User: The target is the ABC transporter Uup C-terminal domain-containing protein from Enterobacteriaceae: MALKQPAVKKSEEAAAPKAETVKRSSSKLSYKLQRELELLPQLLEDLEAKLEALQTQVADASFFSQPHEQTQKVLADMAAAEQELEQAFERWEYLEALKNGG

The starting design is an 84-residue minibinder: MKKKTKEEKLEEILELEEQFEYYLENQEELYEIYDKLRKRYERLKKTKKKKKRAKKAKEIIKQIEENIEEAFEAILEALLERLN

Structure prediction before any mutation:
């Protein structure tokens, strides 16, 4: 007549660990880096055009008829543009590698 | 009958020397720039989207070569005329 308490079912919530979904964070660029990567092709094109214009000046037949100060300025601007282009290419390659799981 | 004065001849000589001196002073920098431009051309040539820039770079390279040689030949020719 005394009735035993009903069987305990599993009342223990399966403590399914709230395993974080890692897919969100794997190999994806941050918003900042993705935006930079999207802008780099235009930056590279602009630097290529700048370098081409400077090189066209150096190739002008009258380039050596200018004062030394002026020729040195153009040569310095060209060297700076070459360095900027190289840095932009390296940055672009780095971000592309990072995007693809680096 | 018009003759060149001593002053006009001196000015011509000084102008030629100045052009030659600028050429010599910049020659090493120009060869360095020329070499970097050739390397840029090779990279551009391999890039499908950059073929127009590669073609332009090749034209610029050729023009630099021709201008350097023409300037040197013009100076040498003027000096040889003075020796006669």
């Amino acid at each position: 007549m005394a009735l035993k308490q009903p069987a305990v079912k599993k009342s223990e919530e399966a403590a399914a660990p709230k395993a974080e979904t890692v897919k969100r964070s794997s190999s994806k660029l941050s918003y900042k880096l993705q935006r930079e990567l999207e802008l780099l092709p235009q930056l590279l094109e602009d630097l290529e055009a700048k370098l081409e214009a400077l090189q066209t000046q150096v190739a002008d037949a009258s380039f050596f008829s200018q004062p030394h100060e002026q020729t040195q300025k153009v040569l310095a601007d060209m060297a700076a543009a070459e360095q900027e282009l190289e840095q932009a290419f390296e940055r672009w390659e780095y971000l592309e590698a990072l995007k693809n799981g680096g | 009958m018009k003759k060149k004065t001593k002053e006009e001849k001196l000015e011509e000589i000084l102008e030629l020397e100045e052009q030659f001196e600028y050429y010599l002073e910049n020659q090493e920098e120009l060869y360095e720039i020329y070499d970097k431009l050739r390397k840029r051309y090779e990279r551009l040539k391999k890039t499908k989207k950059k073929k127009k820039r590669a073609k332009k770079a090749k034209e610029i390279i050729k023009q630099i070569e021709e201008n350097i040689e023409e300037a040197f030949e013009a100076i040498l020719e003027a000096l040889l005329e003075r020796l006669n």

Where does it sit?

Model: Two binder helices lie against a helical face of the target that mixes glutamates with hydrophobic side chains. Binder Leu30 and Ile33 meet target Phe64, Leu75 and Met78, while binder Lys36, Arg40 and Arg53 form salt bridges. All structures and outcomes here are computed, with binding judged from modelled interfaces rather than measured.

User: What do Q63Y and I64D do in the binder's second helix?

Model: Predicted binding is far weaker. Binder Gln63 originally hydrogen-bonds to the backbone of target Ala59, and both it and Ile64 rest against that residue. The variant has no reliable pose. Added bulk or a charge replacing a hydrophobic contact could be responsible. The start remains the working design.

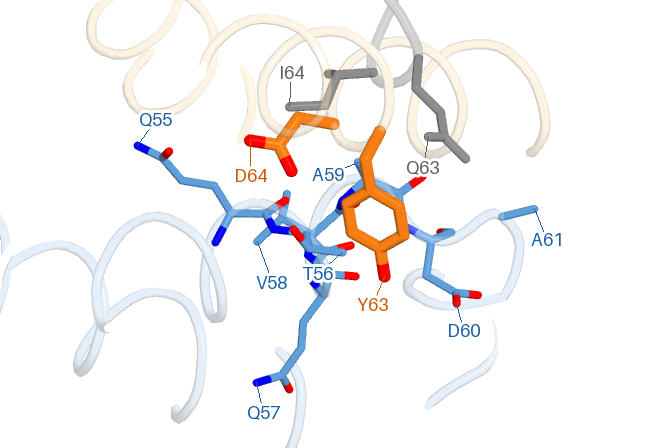
Q63Y and I64D overlaid on the earlier pose near target Gln55, Val58 and Ala59, with old side chains gray, new ones orange and target residues blue. Dashes in these pictures mark polar contacts in a single prediction; the text goes by what most predictions agree on, which may be fewer bonds.

User: What about K49Y, in the binder's loop?

Model: It underperforms in silico and is dropped. Lys49 has no consistent partner on the target, and the tyrosine variant cannot be placed with confidence, so the contacts offer no explanation.

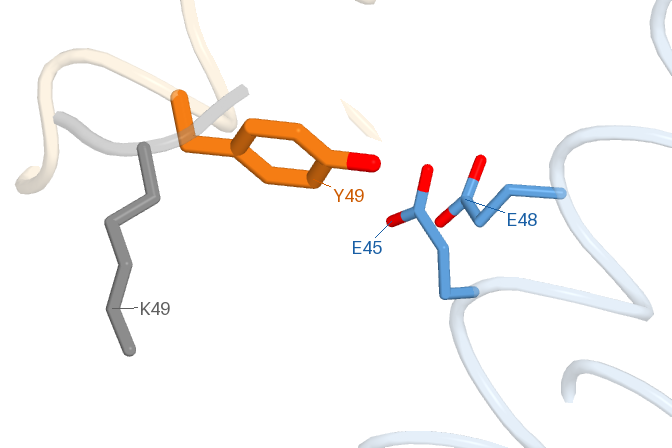
K49Y overlaid on the earlier pose, near target Glu45 and Glu48.

User: And K49Y together with Y23R and R40L in the first helix?

Model: Predicted affinity is higher, and this becomes the working design. The pose shifts. Binder position 40 trades a salt bridge with target Glu48 and contact with Leu51 for packing against Leu85, Glu86 and Phe89. Binder Tyr49 now lies against target Leu44 and Trp92, and binder Arg23 reaches target Phe64, which Tyr23 does not. Covering hydrophobic surface plausibly helps. Given the previous design, Tyr49 seems to need this new context, though no single swap can take the credit.

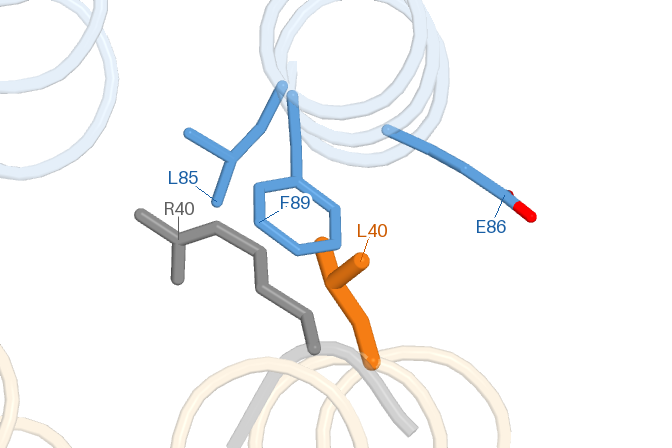
R40L with target Leu85, Glu86 and Phe89, the old binder overlaid on the new pose.

User: How does A57L fare in the second helix?

Model: It ranks higher and is carried forward. Binder Ala57 makes no lasting contact, whereas leucine just reaches target Glu48 and Leu85. Binder Ile60 and Ile64 gain packing on target Glu52 and Gln55, and binder Glu25 hydrogen-bonds to target His68, although binder Tyr34 loses its hold on target Gln55 and Met78. The larger side chain may help by adjusting how the helices sit.

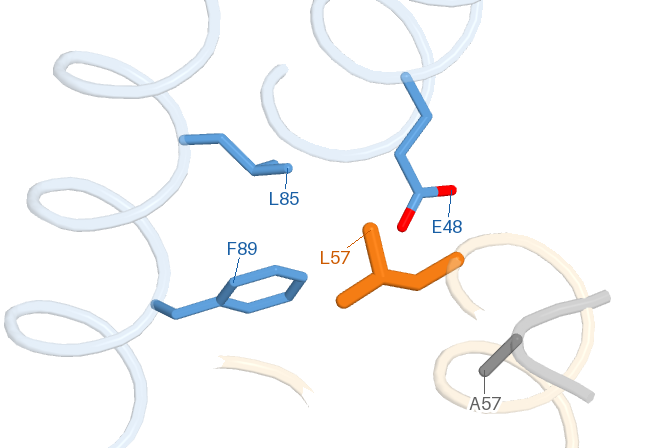
A57L near target Glu48, Leu85 and Phe89.

User: What happens with K36H and T47I, both in the first helix?

Model: The pair is predicted to weaken binding and is left out. Binder His36 rests on target Glu82 as lysine does, and Ile47 packs against target Phe89, Trp92 and Glu93, where threonine only grazes Glu93. The added contact does not explain the decline. Losing a positive charge beside a glutamate might.

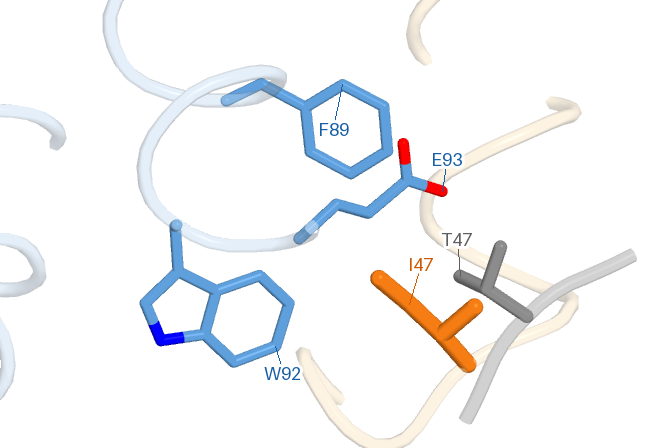
T47I beside target Phe89, Trp92 and Glu93.

User: And T5S with K9R, near the binder's N-terminus?

Model: Predicted binding is about the same, so the working design stays. Both swaps are conservative, and neither position engages the target before or after.

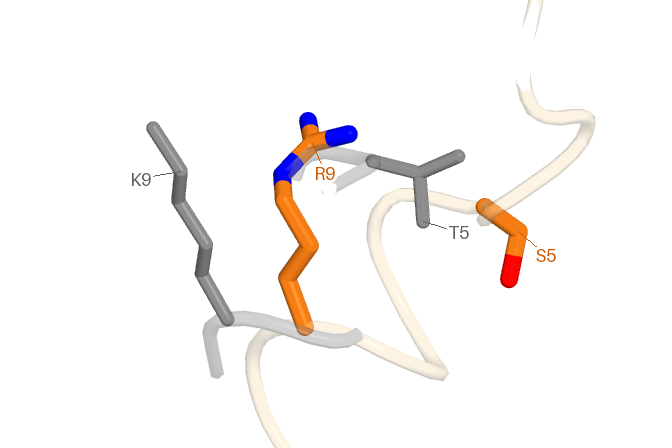
T5S and K9R, the old binder overlaid on the new pose, with no target residue close enough to draw.

User: What do E25S and L44I do in the first helix?

Model: They rank about level and are not adopted. Binder Ser25 gives up glutamate's hydrogen bond to target His68 and only brushes Gln72. Binder Ile44 covers target Phe89 as leucine does, and binder Lys50 gains contact with target Phe89 and Trp92. Either the hydrogen bond matters little or the other changes offset its loss.

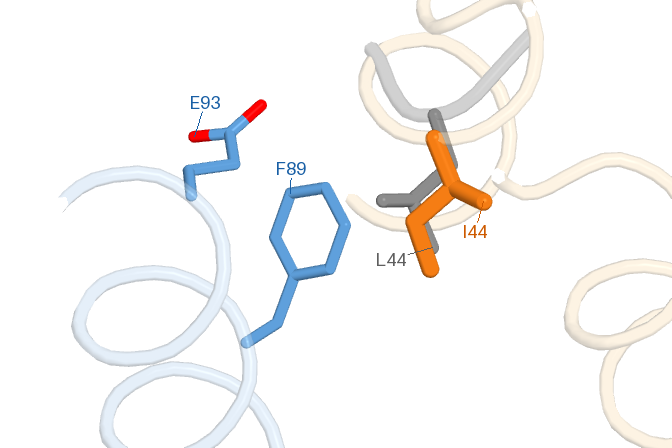
L44I near target Phe89 and Glu93.

User: What about N26D, in the same helix?

Model: Predicted affinity is essentially unchanged, and Asn26 stays. The similarly shaped aspartate still sits against target Phe64 and Leu75, hydrogen-bonding to Thr71 instead of Gln72. Binder Glu25 and Glu29 lose their bonds to target His68 and Gln72, which suggests this polar network has some slack.

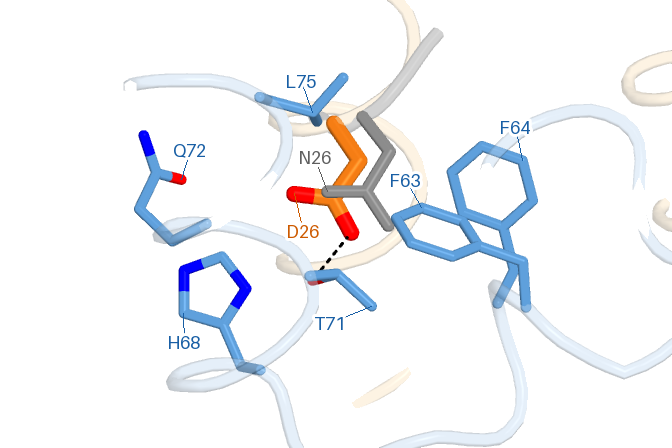
N26D among target Phe64, Thr71, Gln72 and Leu75.

User: How does the design do with E25D and I33G?

Model: It ranks lower and is set aside. Binder Ile33 packs against target Met78 and Ala79, while glycine merely skims Glu82. The shorter Asp25 loses target His68, and a new salt bridge from binder Lys36 to target Glu86 does not compensate. Since losing the His68 bond is tolerated in other designs, glycine is the likelier cause: it removes packing and tends to destabilize helices.

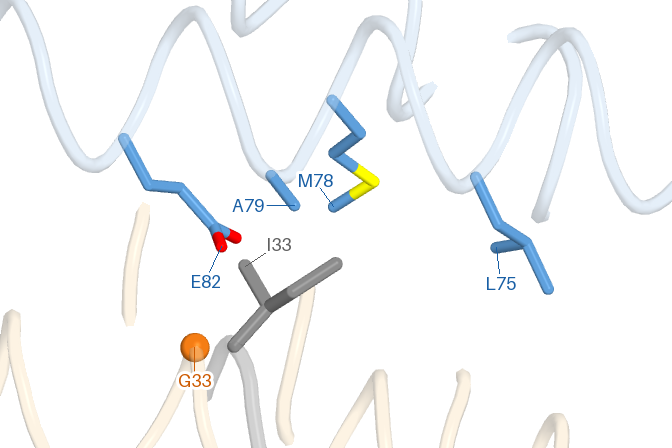
I33G facing target Leu75, Met78, Ala79 and Glu82.

User: And L44M with T47A, toward the end of the first helix?

Model: This design outperforms in silico and becomes the working design. Binder Met44 lies on target Phe89, as leucine does. Ala47 lightly touches target Phe89, Trp92 and Glu93, where threonine grazes only Glu93. Such small differences hardly explain the gain. Flexible methionine may fit the ring better, or alanine may steady the helix.

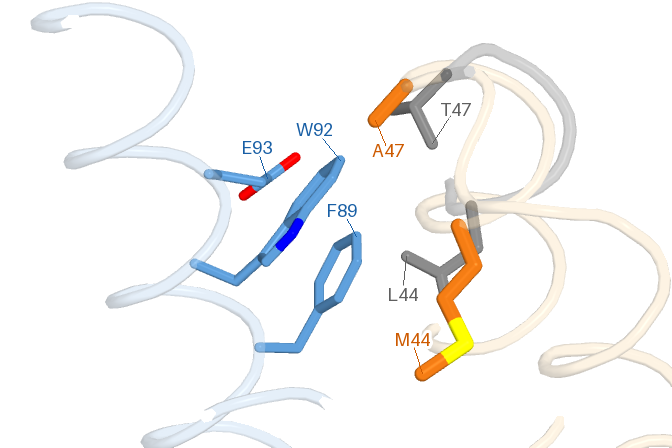
L44M and T47A beside target Phe89, Trp92 and Glu93.

User: What does I68L do in the second helix?

Model: It makes no real difference to predicted binding and is not kept. Neither of these similar side chains has a steady contact with the target.

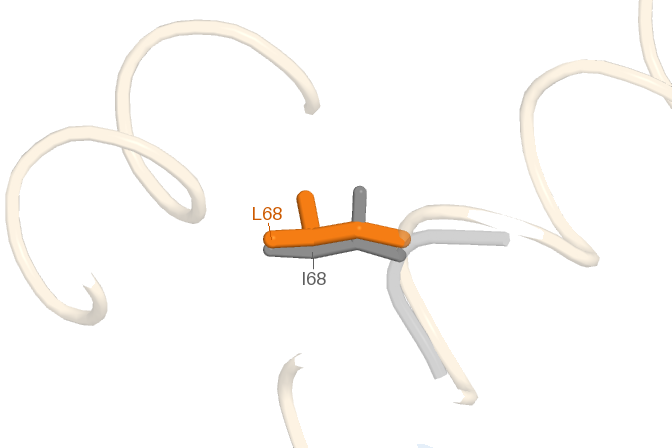
I68L, with no target residue near enough to draw.

User: What about E29V, I60A and Q63D together?

Model: Predicted affinity is much lower, so all three are dropped. Binder Ile60 spans target Glu48, Leu51 and Glu52, and binder Gln63 hydrogen-bonds with target Glu52 and Gln55. Ala60 and Asp63 keep none of this. Binder Val29 exchanges a hydrogen bond to target Gln72 for packing on Leu75. New salt bridges from binder Lys50 and Arg53 do not rescue the design. The second helix probably suffers from lost packing and an acid placed near target glutamates.

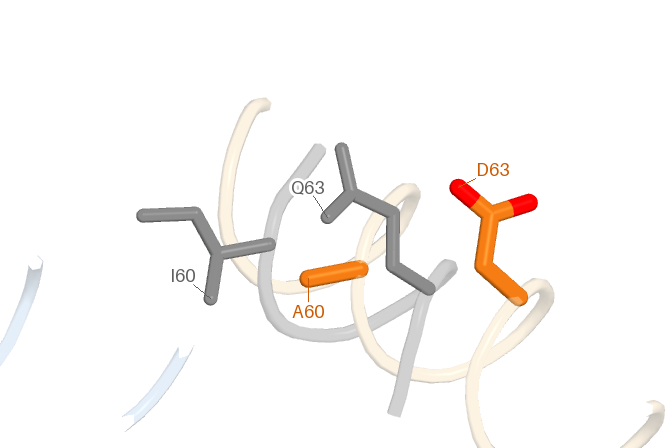
I60A and Q63D, the old binder overlaid on the new pose, with no target residue within drawing range.

User: And Y49K with R53K?

Model: That design ranks far lower, and the working design stands. Binder Tyr49 covers target Leu44, Phe89 and Trp92, while lysine scarcely reaches Trp92. Binder position 53 loses its packing on target Pro41 and just brushes Glu48, and binder Ile60 leaves target Leu51. A broad ring likely suits this hydrophobic patch better than a thin, charged chain, though R53K may contribute.

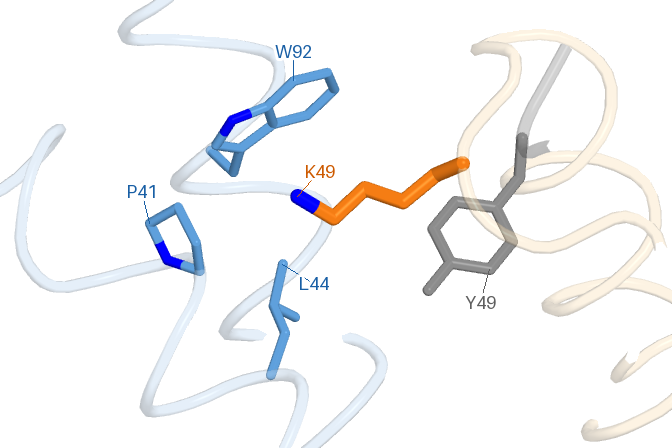
Y49K near target Pro41, Leu44 and Trp92, the old binder overlaid on the new pose.

User: How do K36R, M44W and I64Q fare?

Model: They are predicted to weaken binding greatly, and none is kept. Binder Arg36 adds a salt bridge to target Glu82, and Trp44 spreads beyond target Phe89 to Leu44, Glu48 and Leu85. But binder Gln64 keeps only target Gln55, losing isoleucine's contact with Met78, and binder Ile60 and Gln63 lose contacts too. The bulky tryptophan may displace the second helix, or glutamine may be too polar for Met78.

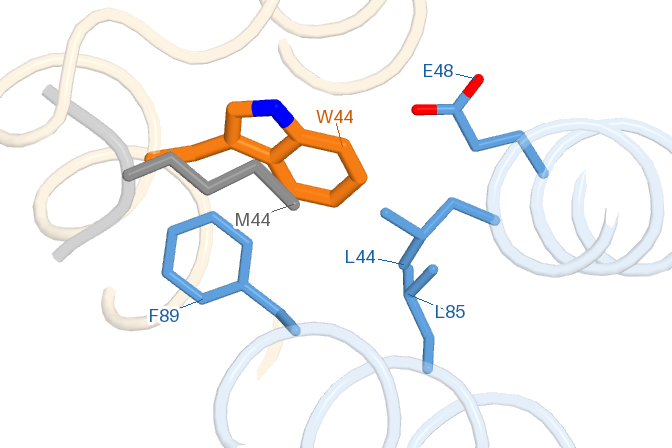
M44W among target Leu44, Glu48, Leu85 and Phe89.

User: What about Q19L and I61A, one in each helix?

Model: Predicted binding is weaker, so both are discarded. Neither position contacts the target consistently in either form. Binder Ile60 loses target Glu48, while binder Arg53 gains a salt bridge to it. The contacts give no clear reason, although the binder's own packing may be affected.

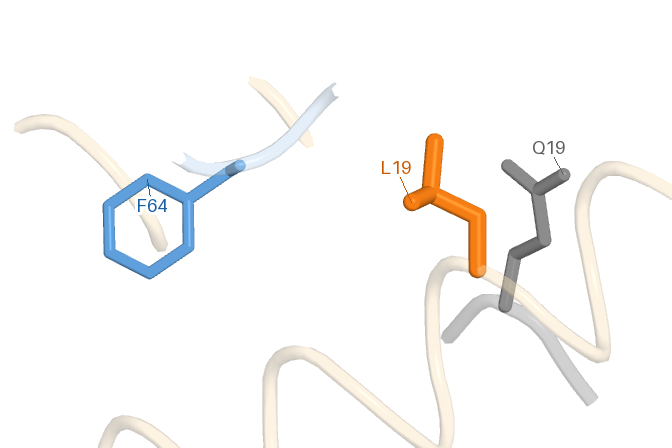
Q19L near target Phe64.

User: And Y22H, N26M and M44L in the first helix?

Model: The combination underperforms in silico and is not carried forward. Binder His22 still meets target His68, and binder Leu44 still meets target Phe89. Met26 keeps its packing on target Phe64 and Leu75 but loses asparagine's hydrogen bonds to Thr71 and Gln72, while binder Glu25 and Glu29 lose theirs as well. Stripping that network may hurt, but so may undoing the earlier methionine swap.

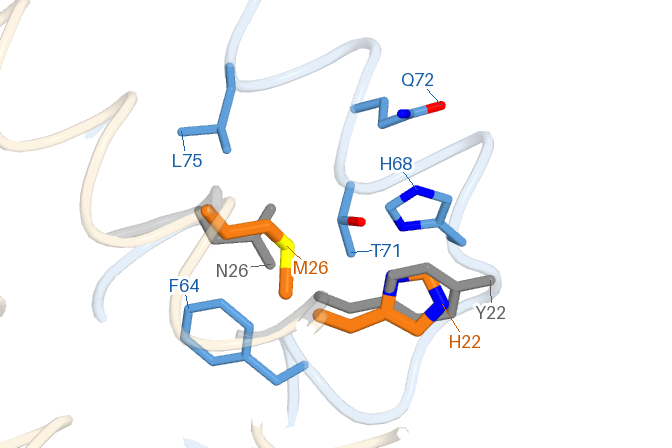
N26M and Y22H near target Phe64, His68, Thr71, Gln72 and Leu75.

User: What does L37V do, in the same helix?

Model: Predicted affinity is far lower, and Leu37 stays. Valine touches the same target residues, Leu51 and Glu82, and binder Lys56 loses its packing on target Glu48. That hardly accounts for so large a drop. Valine is shorter and less comfortable in a helix, so it may fill this central spot poorly.

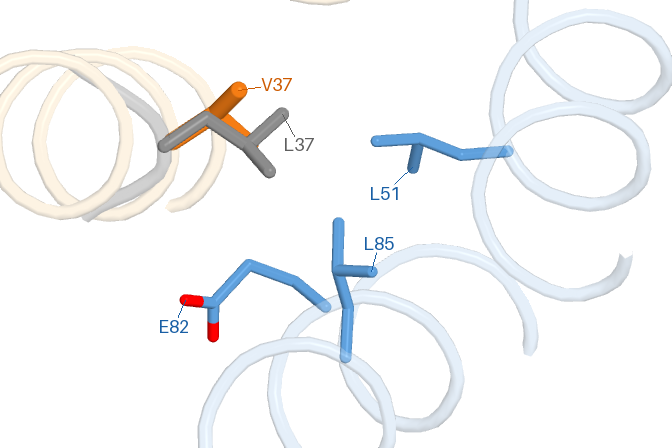
L37V facing target Leu51, Glu82 and Leu85.

User: Which design is best overall?

Model: The one carrying Y23R, R40L, K49Y, A57L, L44M and T47A. It ranks far higher than the start, with a confidently predicted interface. Its sequence is: MKKKTKEEKLEEILELEEQFEYRLENQEELYEIYDKLRKLYERMKKAKYKKKRAKKLKEIIKQIEENIEEAFEAILEALLERLN

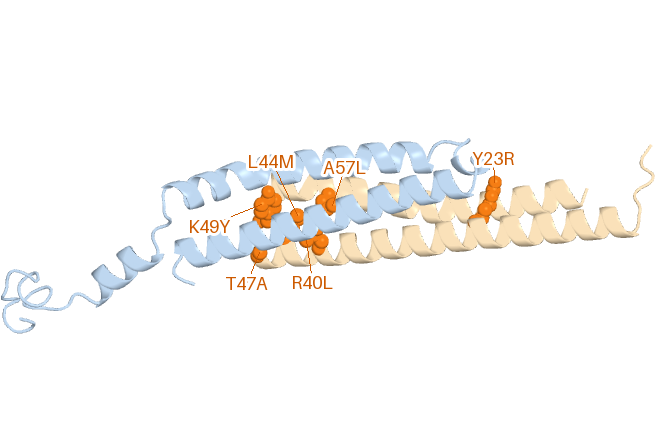
The final complex, target pale blue and binder pale orange, with side chains that differ from the start as orange spheres.

User: So what does this target want from a binder?

Model: The predictions favor a continuous hydrophobic strip. Binder Leu30 and Ile33 cover the area around target Met78, Leu37 meets target Leu51, and Leu40, Met44 and aromatic Tyr49 cover the patch formed by target Leu85, Phe89 and Trp92. The second helix adds sizeable aliphatic side chains at 57, 60 and 64. Single swaps support leucine at 37 and 57, while most other preferences are inferred from combinations.

Around that strip, the predictions favor polar partners: binder Asn26 for target Thr71 and Gln72, binder Gln63 and Lys56 for target Glu52, and binder Arg43 for target Glu90 and Glu93. A small residue appears to suit binder position 47.

They argue against shrinking binder residues 33, 37 or 60, putting polar groups at 64, or placing tryptophan at 44 or lysine at 49 in this pose. Extra salt bridges do not appear to make up for lost hydrophobic packing.